# Changing a nanobody against a RelE/ParE family toxin

The target was a type II toxin-antitoxin system RelE/ParE family toxin from Hyphomicrobiales.

Target sequence: MPTRVEWHPGAFADLEELDPTVRQRVTDAVGRLRFLDDPKQRLLPYVETLKGYWKLRVGDYRVVCQLKRDAQGQLIVVINVVHRGEAYRSRSVRTIQRRSED

Starting nanobody, numbered sequentially: QVQLQESGGGLVQAGGSLRLSCAASGSTFRIKFMGWYRQAPGKQRELVAVIARDWKKYADSVKGRFTISRDNAKNTVYLQMDSLRPEDTAVYYCNAELLTIKGTQYWGQGTQVTVSS

Backbone model:
Amino acid sequence: MPTRVEWHPGAFADLEELDPTVRQRVTDAVGRLRFLDDPKQRLLPYVETLKGYWKLRVGDYRVVCQLKRDAQGQLIVVINVVHRGEAYRSRSVRTIQRRSED
Amino acid sequence: QVQLQESGGGLVQAGGSLRLSCAASGSTFRIKFMGWYRQAPGKQRELVAVIARDWKKYADSVKGRFTISRDNAKNTVYLQMDSLRPEDTAVYYCNAELLTIKGTQYWGQGTQVTVSS
């Protein structure tokens, strides 16, 4: 069975605020991760303050996620959707850290 | 709600072809991607093919033999199955995944494909 993807409610709200064309491209790219043999083929790891998180690049946007494994297999949790220029700003970092704690 | 109706299954000799159809109805605008899974008796359900707006994916066992396609005007997905083998015998299920927080899925009731030698 393919990898599962779930969204933090805040990340889903961020997605819905995007321009419709951007929203469609982001959702298509995230959905594609489910069907890769290894999602790390498309994901890049963060370092330093965001070590342990992964990003998916979609045009000018970054999809921040966590990779988890449970009894049903691999799970990708989308934590944040943010413009590349905002990805390392302190507000985005705090949002990512807060959302990862549920 | 989304309803999925499969059709096109049947009995065919090895080497033959079948074309499956899956028509989606209801609140279809939220469908992110659609696909085909299959389940042989005593086995787990497995992915056959999936189609989204800009990409497709096939199981290795069917690459080069099966083709997934979509008619957006009809909200219908097709699976063209060529060079069929007895190992392709299964119930084939249509699947749709919606854009929701949990990735809500809907399934058809299945259509039997039987490939005789």
């Amino acid at each position: 069975m393919p990898t599962r993807v779930e969204w933090h409610p805040g990340a889903f709200a961020d997605l819905e605020e995007l321009d419709p064309t951007v929203r469609q491209r982001v959702t298509d790219a995230v959905g594609r991760l489910r069907f890769l043999d290894d999602p790390k083929q498309r994901l890049l790891p963060y370092v330093e303050t965001l070590k342990g998180y992964w990003k998916l690049r979609v045009g000018d946007y970054r999809v921040v996620c966590q990779l988890k494994r449970d009894a049903q297999g691999q799970l990708i949790v989308v934590i944040n959707v943010v413009h590349r220029g905002e990805a390392y700003r302190s507000r985005s970092v705090r949002t990512i850290q807060r959302r990862s704690e549920d | 709600q989304v309803q999925l109706q499969e059709s096109g299954g049947g009995l065919v000799q090895a080497g033959g072809s079948l074309r499956l159809s899956c028509a989606a109805s209801g609140s279809t605008f939220r469908i992110k991607f659609m696909g085909w899974y299959r389940q042989a008796p005593g086995k787990q359900r497995e992915l056959v093919a999936v189609i989204a707006r800009d990409w497709k994916k096939y199981a290795d066992s069917v690459k080069g033999r099966f083709t997934i396609s979509r008619d957006n005007a009809k909200n219908t997905v097709y699976l063209q199955m060529d060079s069929l083998r007895p190992e392709d015998t299964a119930v084939y299920y249509c699947n749709a995944e919606l854009l929701t927080i949990k990735g809500t899925q809907y399934w058809g009731q299945g259509t039997q494909v039987t490939v005789s030698s």

All structures and binding effects described here came from computational prediction, not laboratory measurement.

## Step 1: T100->V and Q105->D

Next to the running best, here the starting nanobody, the variant with T100->V and Q105->D was predicted to bind about equally well. In CDR3, valine only grazed target W7 and F12, as threonine had. Binder D105 gained a salt bridge to target R34, but binder K57 stopped packing against target F35. Neither change was kept.

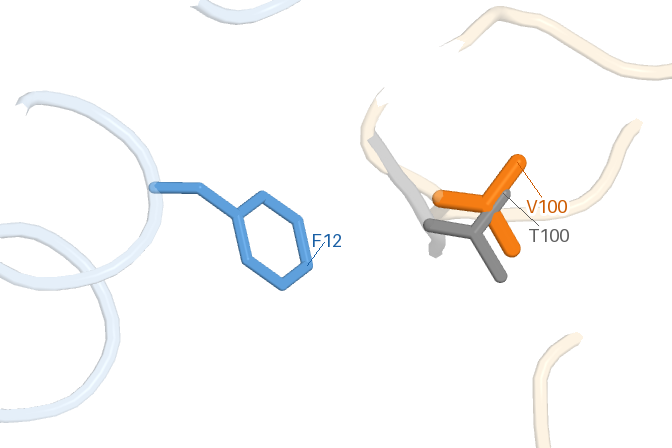
T100->V near target F12, with the old side chain gray, the new one orange and the target blue. Only one of the repeated predictions is pictured each time, with dashes for its possible hydrogen bonds; the description keeps to bonds found in a majority of the models.

## Step 2: T100->D and I101->P

T100->D with I101->P gave a predicted improvement, and both were carried forward. Binder position 100 stayed marginal to the interface. Proline preserved the backbone hydrogen bond to target W7 and the contact with F12, while trading packing against target P9 for W7. Its ring may have stiffened CDR3 in a suitable shape, though neither change was tested alone.

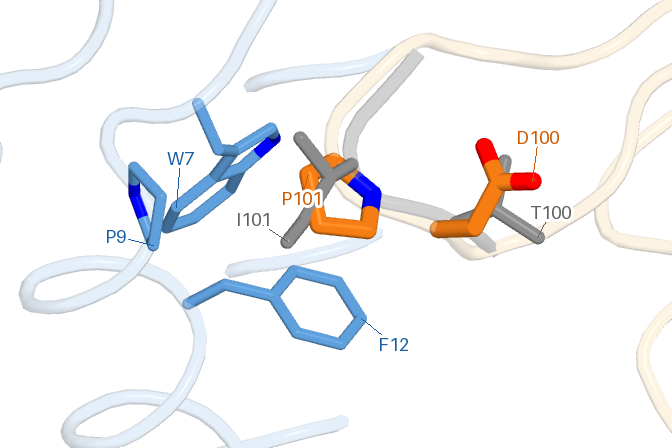
I101->P and T100->D beside target W7, P9 and F12.

## Step 3: R30->Y and K57->L

R30->Y with K57->L was worth a look because it impaired modelled binding. In CDR1, tyrosine lost the arginine's salt bridge to target E16. In CDR2, leucine could not replace the lysine's hydrogen bond to the backbone of target F35, and scarcely reached that residue. Either loss could have mattered, and the pair was dropped.

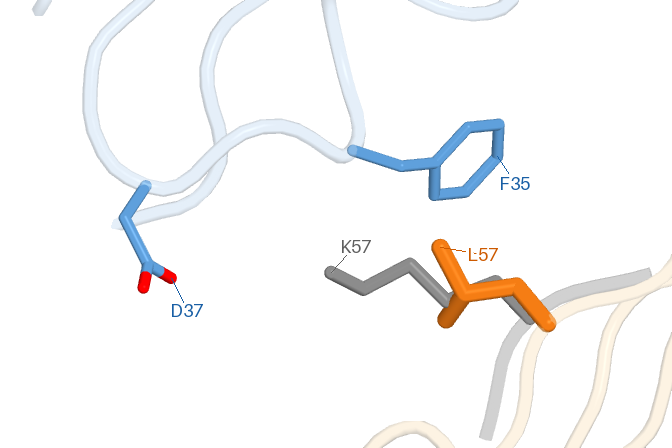
K57->L beside target F35 and D37.

## Step 4: L99->I

If L99->I went ahead, the running best was expected to remain the better binder, so leucine stayed. It had spanned target F12 and T27, both helical residues, whereas isoleucine held only F12. Branching nearer the backbone probably suited this CDR3 site less well.

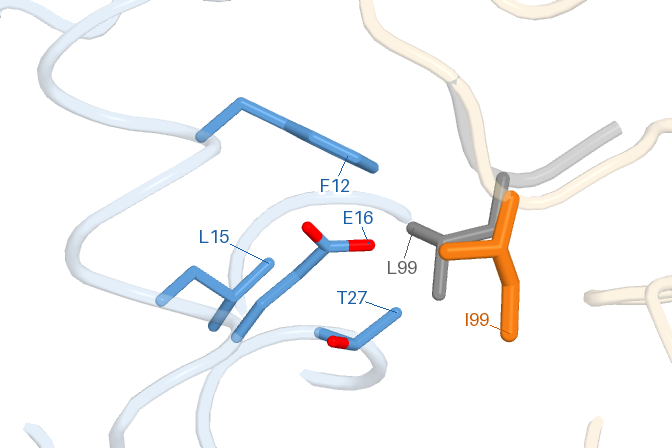
L99->I among target F12, L15, E16 and T27.

## Step 5: R30->L and E97->D

Adding R30->L and E97->D was predicted to make binding far weaker, and both were discarded. Leucine gave up the salt bridge to target E16. In CDR3, the shorter aspartate still paired with target R34 but no longer packed against it. Preserving that charge pair was not enough.

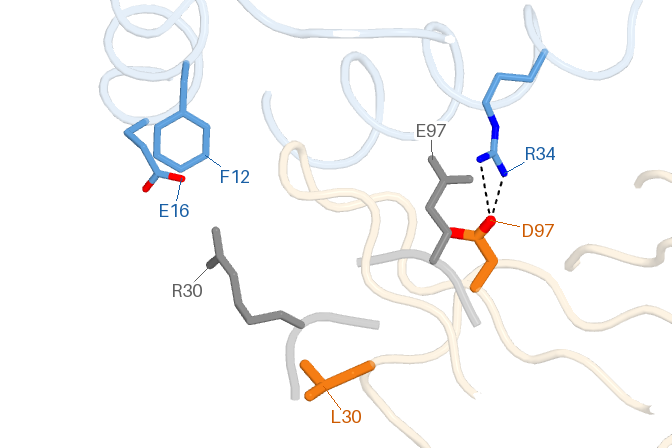
E97->D and R30->L with target F12, E16 and R34.

## Step 6: L99->G and D100->E

Carrying L99->G and D100->E, the binder was modelled to attach far less firmly, so neither stayed. Glycine left target F12 and T27 without the leucine's packing. The pose shifted, with binder E100 lying against target V5, W7, T27 and V30 and hydrogen bonding to W7. A charge in such nonpolar surroundings may have been poor compensation.

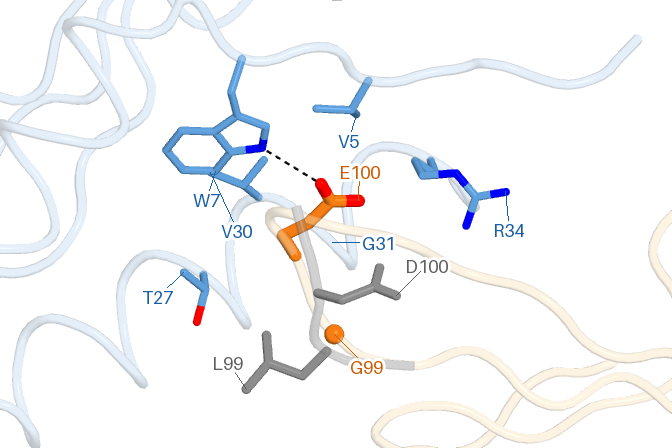
D100->E and L99->G near target V5, W7, T27 and V30, with the old binder laid onto the new pose.

## Step 7: E97->R and L99->I

Next to the running best, the variant with E97->R and L99->I was predicted to bind far worse and was set aside. It could not be placed reliably, leaving its contacts unknown. Arginine might have repelled target R34, the glutamate's former partner, compounding the cost already seen for isoleucine.

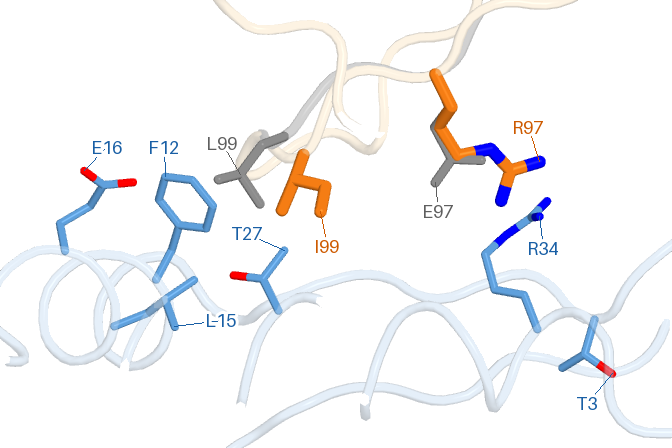
L99->I and E97->R near target F12, T27 and R34, with the variant laid onto the earlier pose.

## Step 8: F33->R and D100->G

F33->R with D100->G gave a large predicted impairment and was rejected. No dependable binding arrangement emerged. In CDR1, phenylalanine had rested on target G31 and F35, a patch unlikely to welcome a charge, and glycine may also have loosened CDR3.

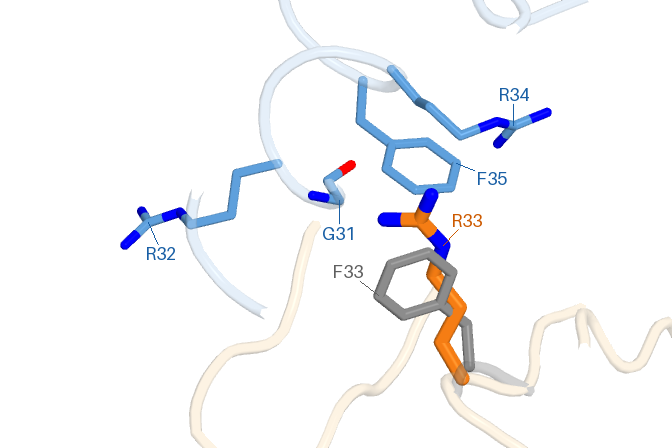
F33->R near target G31, R32, R34 and F35, with the variant laid onto the earlier pose.

## Step 9: A52->I

A52->I merited attention because it improved computed binding, and it joined the running best. The CDR2 alanine had made no lasting contact, while isoleucine reached target D28, G31, R32 and F35, apparently filling spare room along the helix. Neighbouring binder R53 also gained a salt bridge to target D28, and binder D54 no longer sat close to that like charge.

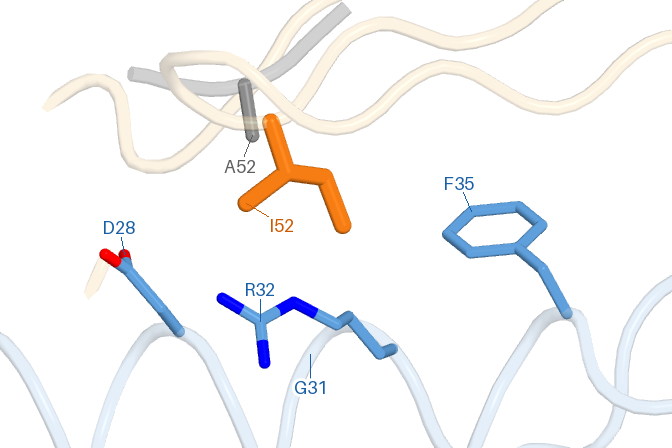
A52->I against target D28, G31, R32 and F35.

## Step 10: R30->E and I52->F

If R30->E and I52->F went ahead, the running best was expected to be much the better binder, so it stood. Binder position 30 now had no stable contact with either side chain. Phenylalanine retained target D28, G31 and F35 but lost R32, and binder framework residue Y37 parted from target M1 and P2. The ring may have been too bulky, though the charge reversal could have contributed.

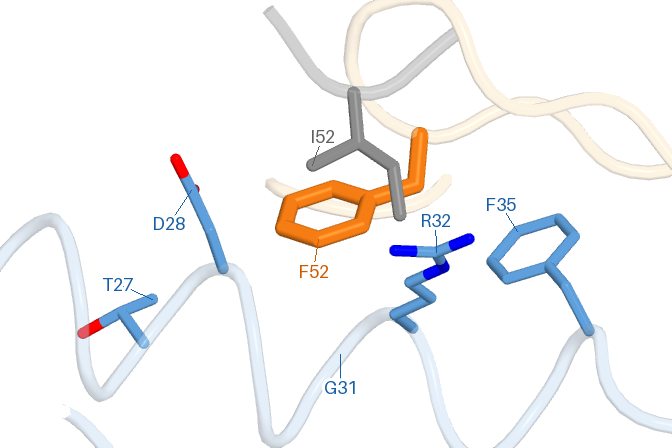
I52->F beside target T27, D28, G31, R32 and F35.

## Step 11: F33->W and R53->L

Adding F33->W and R53->L made predicted binding much weaker, and neither was retained. Tryptophan touched target G31 and R34 as well as F35. Leucine still lay against target Q24 and D28 but could not form the salt bridge. That loss, or crowding by the larger ring, may have outweighed the extra contact.

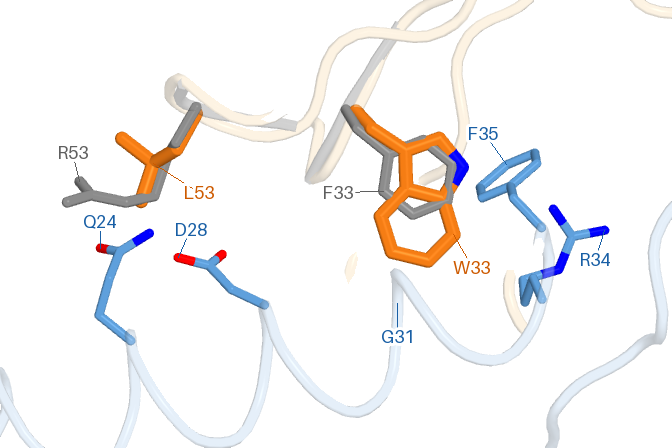
F33->W and R53->L with target Q24, D28, G31, R34 and F35.

## Step 12: W55->E

Carrying W55->E, the binder was expected to hold far less firmly, so tryptophan remained. This CDR2 residue had covered target R32 and F35. Glutamate formed a salt bridge with the arginine but abandoned the phenylalanine, suggesting that broad aromatic packing was worth more here than a charge pair.

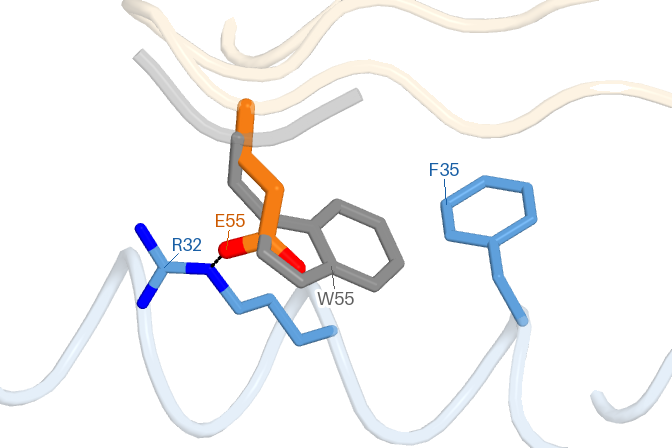
W55->E beside target R32 and F35.

## Step 13: I52->N and L99->G

Next to the running best, the variant with I52->N and L99->G bound worse in the prediction and was dropped. Asparagine hydrogen bonded to target D28 and R32 but surrendered packing against G31, R32 and F35. Glycine hardly reached target F12. The new polar bonds apparently did not repay the lost nonpolar contact.

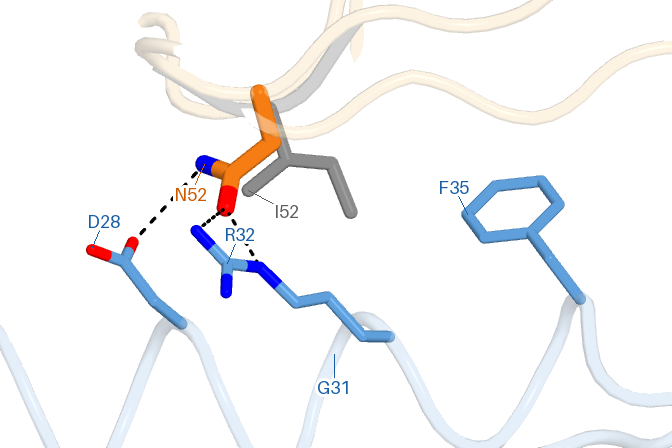
I52->N beside target D28, G31, R32 and F35.

## Step 14: R30->Y and P101->I

R30->Y with P101->I gave a predicted impairment and was not adopted. Binder position 30 remained without a regular partner. Isoleucine kept the backbone bond to target W7 and contact with F12, and added P9. These contacts did not explain the decline, although it fitted a role for proline's rigidity.

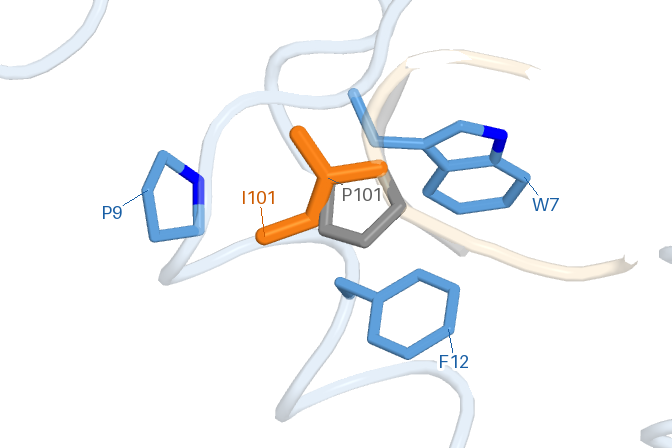
P101->I beside target W7, P9 and F12.

## Step 15: I52->H and L99->Y

I52->H with L99->Y was of interest because it greatly impaired modelled binding, and both were discarded. Histidine hydrogen bonded to target D28 but lost G31, R32 and F35. Tyrosine extended beyond target F12 to L15 and T27. Either ring may have fitted poorly where an aliphatic side chain had sat.

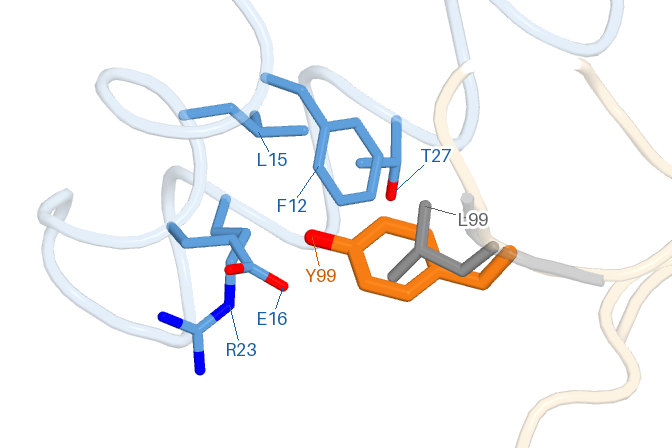
L99->Y among target F12, L15, E16, R23 and T27.

## Step 16: K32->Q and E97->V

If K32->Q and E97->V went ahead, the running best was predicted to be outperformed, and both were adopted. In CDR1, glutamine replaced the lysine's packing against target T27 with a hydrogen bond to its backbone. Valine gave up the salt bridge to target R34, while binder F33 gained packing there and binder L99 regained target T27. The bridge was dispensable in this pairing, but neither change could be credited alone.

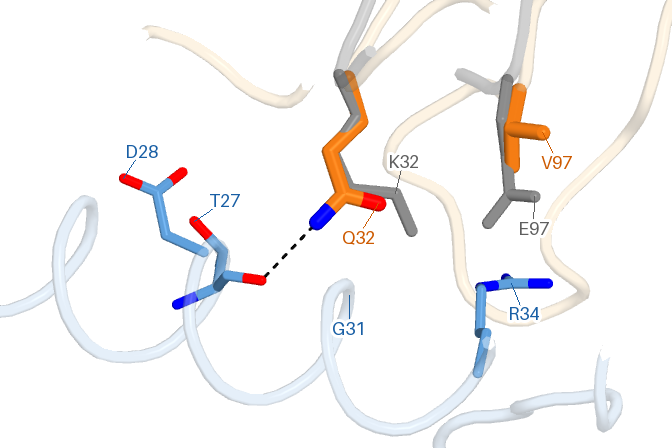
K32->Q and E97->V with target T27, D28, G31 and R34.

## The design with K32->Q, A52->I, E97->V, T100->D and I101->P

The overall best came from step 16. It had a confidently modelled interface and was predicted to bind far better than the starting nanobody.

Final sequence: QVQLQESGGGLVQAGGSLRLSCAASGSTFRIQFMGWYRQAPGKQRELVAVIIRDWKKYADSVKGRFTISRDNAKNTVYLQMDSLRPEDTAVYYCNAVLLDPKGTQYWGQGTQVTVSS

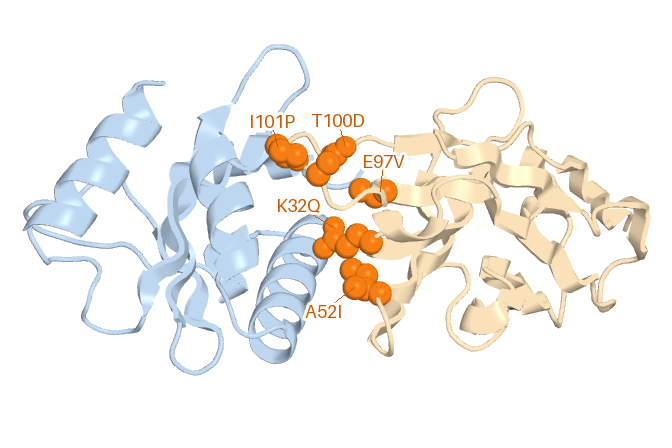
The final complex, with the target pale blue, the binder pale orange and side chains differing from the start as orange spheres.

The predictions favored nonpolar cover around target F35, supplied by binder F33, L47, V50, I52 and W55. Single changes supported isoleucine over alanine at 52, tryptophan over glutamate at 55, and leucine over isoleucine at 99, facing target F12 and T27. Binder P101, backbone bonded to target W7, was favored along with D100, and binder Q32 along with V97. The final polar links ran from binder Q32 and K57 to the backbones of target T27 and F35, and from binder R53 and K102 to target D28 and E6.

The predictions disfavored variants with rings or asparagine at binder position 52, glycine or tyrosine at 99, arginine or tryptophan at 33, arginine or aspartate at 97, or leucine at 53 or 57, although all came from paired changes. Above all, they argued against gaining a hydrogen bond or salt bridge at the expense of the packing made by binder I52, W55 and L99.